# An antibody Fv against a helix-turn-helix protein

A lysine projects from a helix just beyond a short glycine-tyrosine-threonine turn, and the starting antibody meets it with an aspartate. It belongs to the target, a DNA-binding helix-turn-helix protein from Bacillota. All structures and binding effects described here are computed, not measured.

Target sequence: MEKFQVCNSVSVIRKERGYTQLKLAKLADFSQQYISNIERGVLIPSIAKAIKLAEVLGVCHGELFFKCEIKD

Starting Fv: VH: QVQLVQSGAEVKKPGASVKVSCKASGYSFNNRLFNWVRQAPGQGLEWMGDIYPGKGSTQYDKKFQGRVTMTRDTSISTAYMELSRLRSDDTAVYYCARLDYGGRRGSPKEVWGQGTTVTVSS VL: DIQMTQSPSFLSASVGDRVTITCRASQGFDSIFAWYQQKPEKAPKRLIYADNKLESGVPSRFSGSGSGTEFTLTISSLQPEDFATYYCQQTSGDAWTFGQGTKLEIK

H: and L: mark the antibody's heavy and light chains, and residues without a prefix are the target's, so the lysine is K23 and the turn is G18-Y19-T20. Numbering is sequential along each chain. Each trial mutates the incumbent, the best design so far, and is judged against it.

## 1. H:L33M and H:K55N

H:L33M with H:K55N is predicted to be neutral for binding, so the starting design remains the incumbent. In CDR-H1, methionine keeps leucine's contacts with Y19 and K23 and also reaches L27. In CDR-H2, asparagine gives up the salt bridge to D29. Gain and loss may cancel, or both may be small.

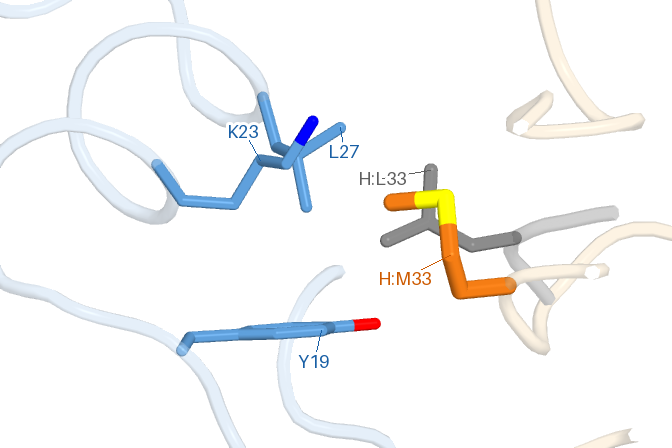
H:L33M beside Y19, K23 and L27, with the old side chain gray, the new one orange and target residues blue. Only one of the repeated predictions is pictured each time, with dashes for its possible hydrogen bonds; a bond that most other predictions lack is treated as absent in the text.

## 2. H:R104I and L:D30N

Applied to this binder, H:R104I and L:D30N are predicted to be detrimental to binding. In the incumbent, H:R104 of CDR-H3 pairs with E63, and L:D30 of CDR-L1 with R14. The variant cannot be placed reliably on the target, but removing the charges behind these salt bridges is a plausible cause.

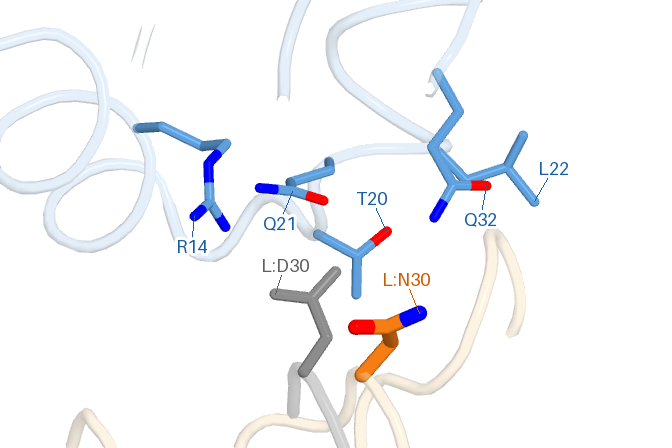
L:D30N near R14, Q21 and Q32.

## 3. H:G102Y and L:I32S

According to the prediction, H:G102Y and L:I32S make the binder worse at holding the target. H:G102 only grazes R17, whereas L:I32 lies across K15 and the turn. No dependable pose emerges; serine may cover too little of the turn, or tyrosine may crowd CDR-H3.

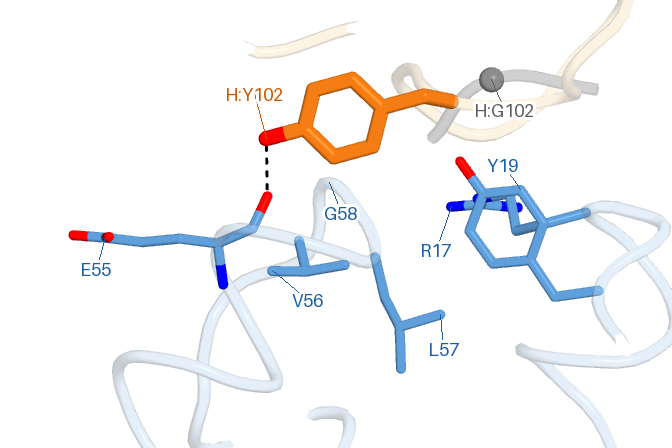
H:G102Y near R17, Y19 and L57.

## 4. H:L33K and H:Y101N

H:L33K with H:Y101N is computed to be strongly unfavorable for binding. H:Y101 rests on E16, R17 and G18 and bonds to R17 backbone to backbone. The new contacts are uncertain, but asparagine offers much less surface, and lysine at H:33 would put a positive charge beside K23.

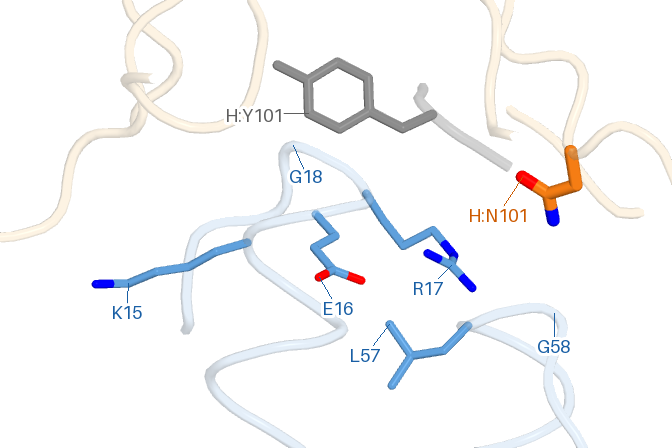
H:Y101N laid onto the earlier design's pose, near E16, R17 and G18.

## 5. L:D30E and L:I32E

L:D30E and L:I32E are predicted to be highly detrimental to binding. Glutamate keeps the charge at L:30, but its length may spoil the fit to R14 and the Q21 backbone. At L:32 it would press a carboxylate against the turn, where isoleucine supplies a nonpolar cover. Without a trustworthy pose, both explanations are tentative.

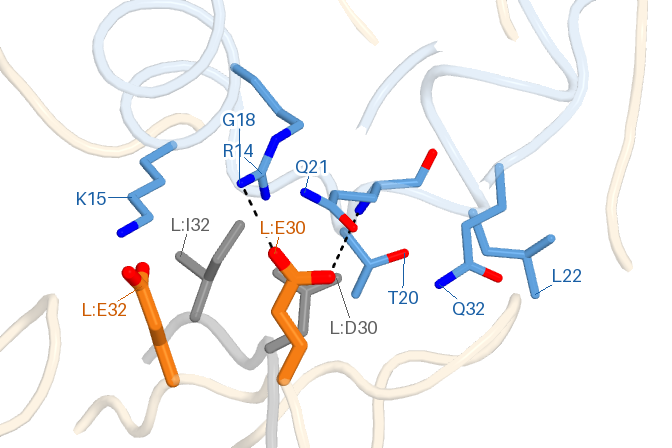
L:D30E and L:I32E near R14, K15, G18, T20 and Q21.

## 6. H:D50Q and L:K53H

In the model, H:D50Q and L:K53H leave the binder no better or worse at holding the target, and neither is kept. Glutamine in CDR-H2 replaces the salt bridge to K23 with a hydrogen bond, while histidine in CDR-L2 retains little of the contact with E16. A neutral polar partner for K23 seems tolerable here.

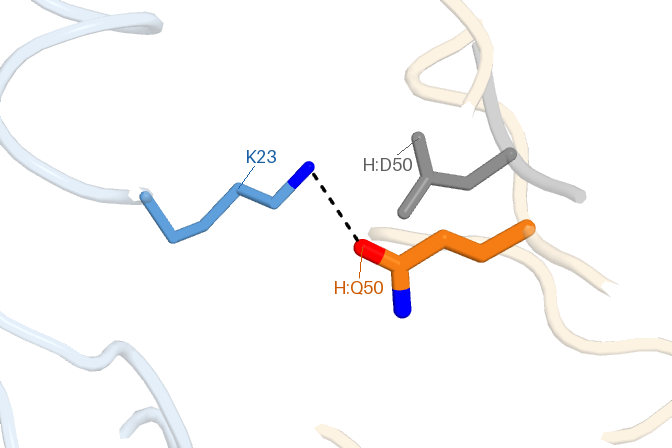
H:D50Q beside K23.

## 7. H:N30T and L:G93D

H:N30T with L:G93D is expected to be unfavorable for binding. H:N30 makes no lasting contact, whereas the backbone of L:G93 in CDR-L3 hydrogen-bonds to T20. Suspicion falls on adding a side chain so near the turn, although the variant's placement is unresolved.

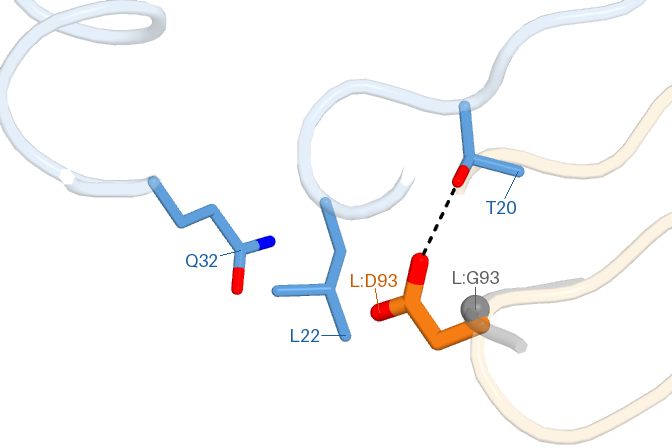
L:G93D near T20, L22 and Q32.

## 8. H:R105F and L:D30F

Applied together, H:R105F and L:D30F are predicted to be severely detrimental to binding. H:R105 hydrogen-bonds to the V59 backbone, and L:D30 engages R14 and the Q21 backbone. A phenyl ring can replace none of these polar bonds, which may explain why no convincing pose appears.

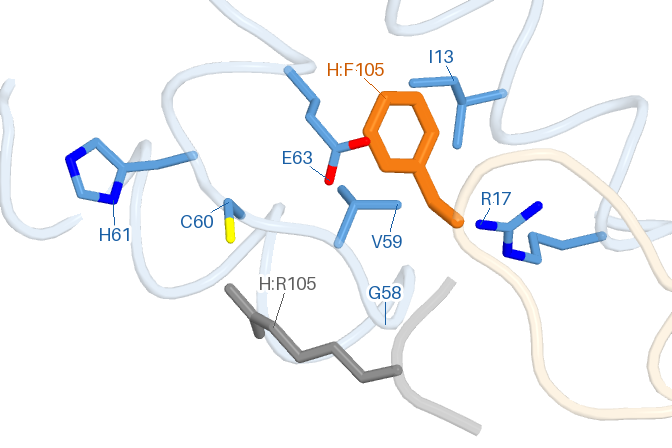
H:R105F laid onto the earlier design's pose, near V59, C60 and E63.

## 9. L:T91E and L:G93L

By the prediction, L:T91E and L:G93L make the binder worse at holding the target. Both original residues meet T20, threonine by packing and glycine through its backbone. The new arrangement is unclear, but larger side chains could push CDR-L3 off the turn.

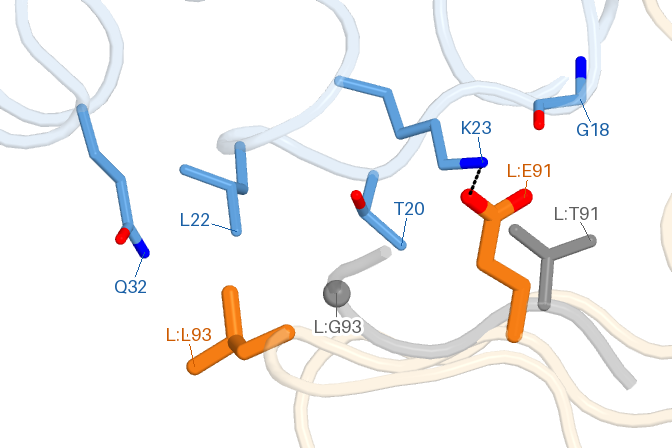
L:T91E and L:G93L near G18, T20, L22 and K23.

## 10. L:Y49F and L:A50T

L:Y49F with L:A50T is modelled as neutral for binding, and the incumbent stands. Framework position L:49 loses a glancing contact with E16, while L:T50 in CDR-L2 settles against K15 and hydrogen-bonds to its backbone. Elsewhere, H:R105 stops packing against V59. The added hydrogen bond brings no evident net gain.

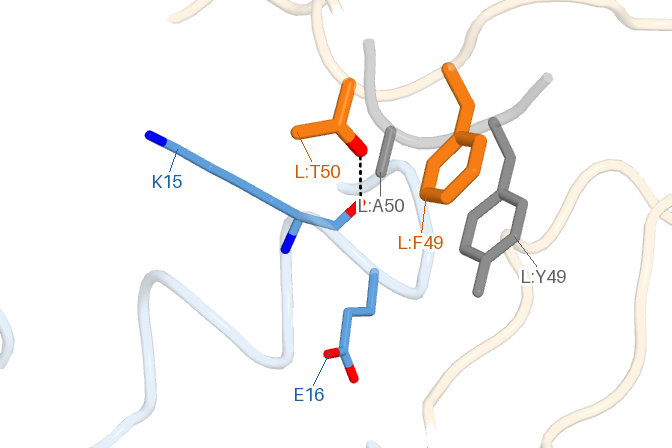
L:A50T and L:Y49F beside K15 and E16.

## 11. H:D50E and L:T91S

H:D50E and L:T91S are predicted to be greatly beneficial for binding, and both enter the incumbent. Serine exchanges threonine's packing against T20 for hydrogen bonds to the G18 backbone and K23. The backbones of L:G93 and L:A95 also bond to K23, and L:W96 meets G18. H:E50 loses the salt bridge and only brushes K23. Removing a methyl group may let CDR-L3 fit more closely around the lysine, but neither mutation is tested alone.

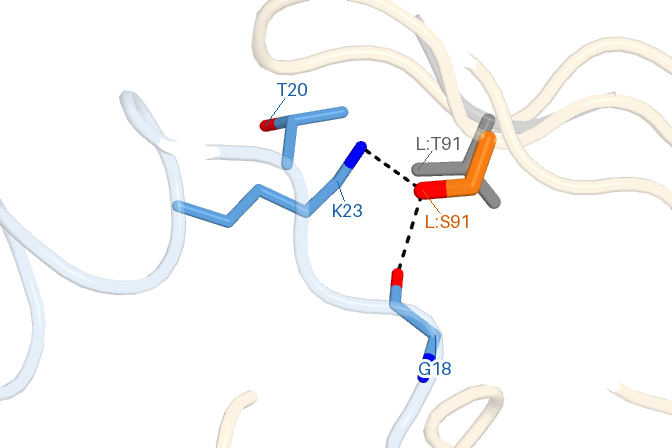
L:T91S beside G18, T20 and K23.

## 12. H:Y101H and L:G93V

According to the prediction, H:Y101H and L:G93V weaken the new incumbent's hold on the target. Histidine loses tyrosine's contacts with E16, R17 and G18. Valine gains packing against L22, K23 and K26 but drops the backbone bond to T20. The pose shifts and the salt bridge from H:R104 to E63 breaks, so the cost may be spread across the interface.

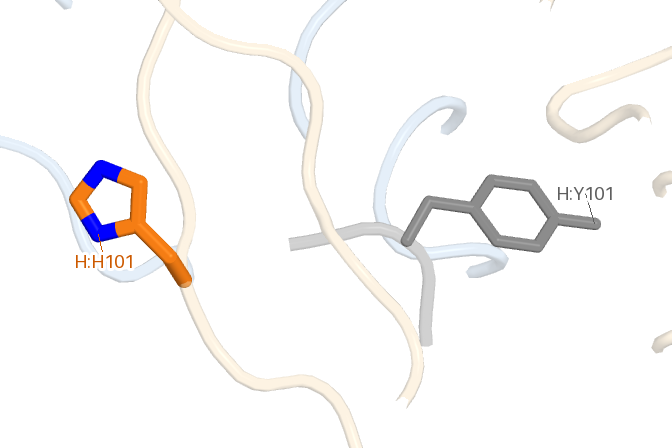
H:Y101H, with the old binder laid onto the new pose and no target residue close enough to draw.

## 13. H:Y52N and L:G93M

H:Y52N with L:G93M is computed to be unfavorable for binding. H:52 only skims the target before and after. Methionine reaches L22, but glycine's backbone bonds to T20 and K23 disappear. The binder shifts again, and H:Y101 loses its backbone bond to R17. Nonpolar contact at L:93 appears a poor trade for close backbone approach.

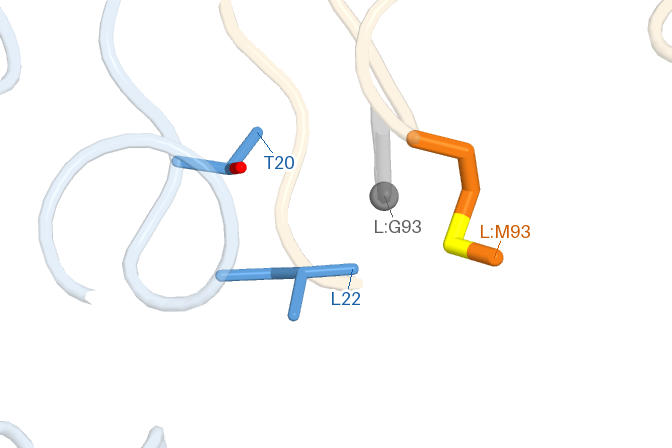
L:G93M beside T20 and L22.

## 14. L:I32L and L:G93D

Applied to this binder, L:I32L and L:G93D are predicted to be highly detrimental to binding. Leucine keeps K15 and G18 but loses T20. Aspartate bonds to T20 and touches L22, yet L:91, L:93 and L:95 all lose their hydrogen bonds to K23. H:E50 gains a salt bridge to that lysine, apparently too little to compensate.

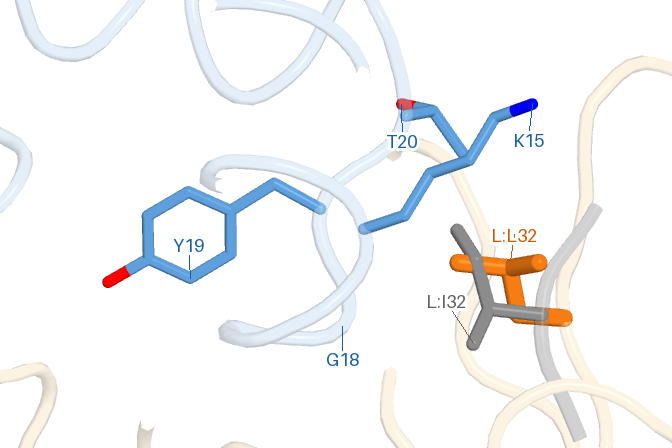
L:I32L near K15, G18, Y19 and T20.

## 15. L:K53N and L:S91W

In the model, L:K53N and L:S91W make the binder far worse at holding the target. L:K53 lies against E16, and the small L:S91 bonds to G18 and K23. Tryptophan probably cannot fit that space, though there is no reliable pose to confirm it.

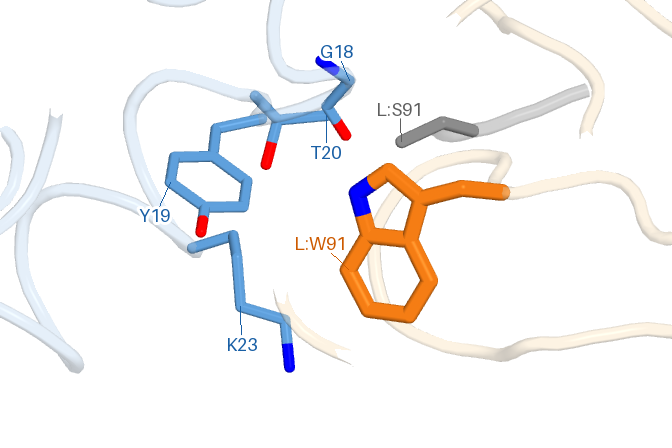
L:S91W near G18, Y19, T20 and K23.

## 16. L:D94A and L:W96D

L:D94A with L:W96D is expected to be unfavorable for binding. Alanine still touches L22 but forfeits the salt bridge to K26. Aspartate at L:96 pairs with K23 in place of tryptophan's packing against G18 and K23, and L:S91 loses its hydrogen bonds. The new ion pair seems not to repay those losses.

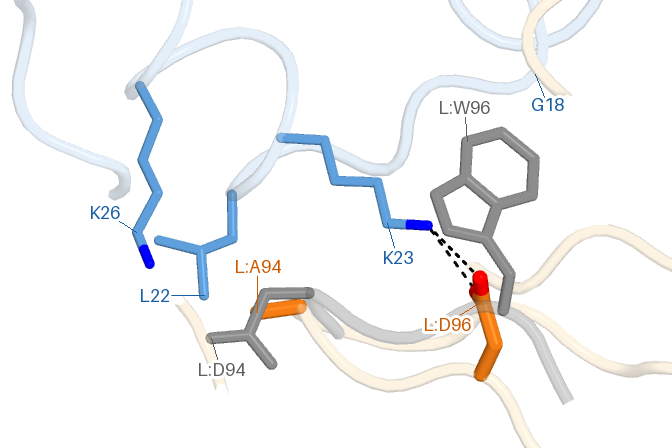
L:D94A and L:W96D near G18, L22, K23 and K26.

## 17. L:S92Q and L:A95R

L:S92Q and L:A95R are predicted to be beneficial for binding, and both are carried forward. Their own contacts do not explain it: glutamine only grazes T20, and arginine loses alanine's backbone bond to K23 without finding a stable partner. The effect may be indirect, since H:L33 now packs against Y19 and K23 and H:E50 forms a salt bridge to K23, although H:D100 and H:Y101 lose contacts.

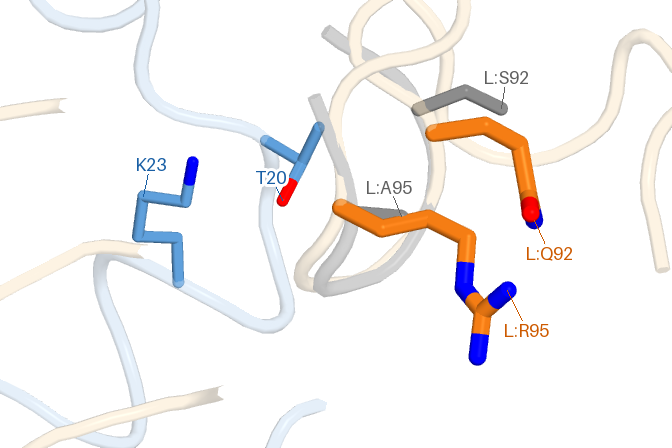
L:S92Q and L:A95R near T20 and K23.

## 18. H:L99W and L:D30T

According to the prediction, H:L99W and L:D30T make the binder worse at holding the target. Tryptophan in CDR-H3 keeps leucine's contact with R17 and adds Y19 and L57. Threonine, however, loses aspartate's hydrogen bonds to Q32 and the backbone of Q21 and L22. That loss may outweigh the added packing, or the bulky ring may itself unsettle H:L33 and H:R104, which both shed contacts.

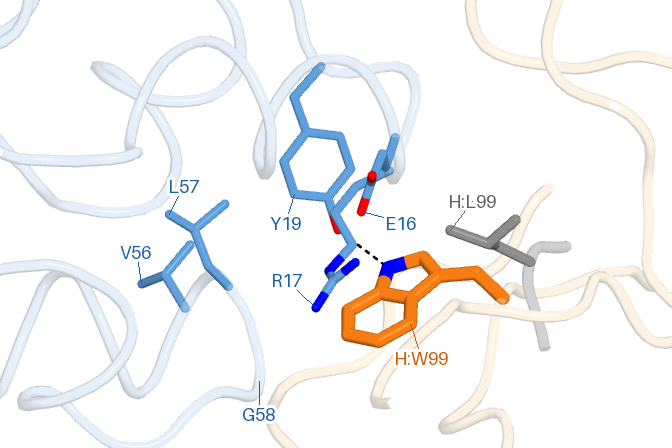
H:L99W near R17, Y19 and L57.

## The final design and what the target wants

The best design is that of trial 17, carrying H:D50E, L:T91S, L:S92Q and L:A95R. It is predicted to bind far better than the start, with moderate confidence in the modelled interface.

Final Fv: VH: QVQLVQSGAEVKKPGASVKVSCKASGYSFNNRLFNWVRQAPGQGLEWMGEIYPGKGSTQYDKKFQGRVTMTRDTSISTAYMELSRLRSDDTAVYYCARLDYGGRRGSPKEVWGQGTTVTVSS VL: DIQMTQSPSFLSASVGDRVTITCRASQGFDSIFAWYQQKPEKAPKRLIYADNKLESGVPSRFSGSGSGTEFTLTISSLQPEDFATYYCQQSQGDRWTFGQGTKLEIK

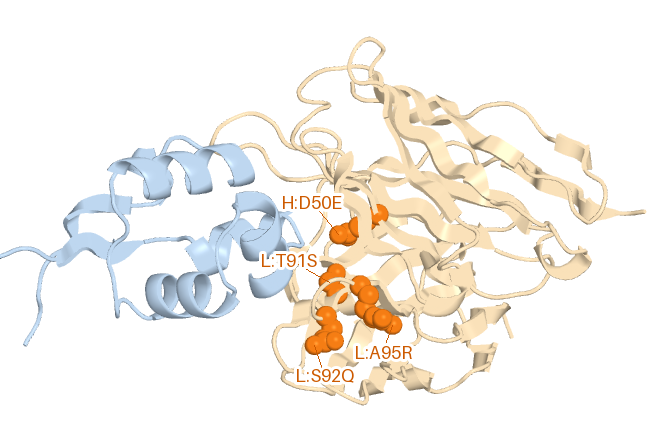
The whole final complex, with the target pale blue, the binder pale orange and side chains that differ from the start as orange spheres.

Because mutations come in pairs, preferences at single positions are inferences. The predictions favor a light chain fitted closely to the turn: aspartate at L:30 for Q32 and the backbone of Q21 and L22, isoleucine at L:32 to cover the turn, and glycine at L:93 to bring its backbone to T20. They also favor a small serine at L:91, although its hydrogen bonds do not persist in the final model.

Around that center, they favor complementary charges, with H:E50 facing K23, L:D94 facing K26 and H:R104 facing E63. Packing comes from a nonpolar residue at H:33 against Y19, K23 and L27, and from tyrosine at H:101 against R17. The charges at H:55 and L:53 look more negotiable. The predictions argue against bulk at L:91, side chains at L:93, polar residues at L:32, and giving up the polar bonds of L:D30 for more hydrophobic surface.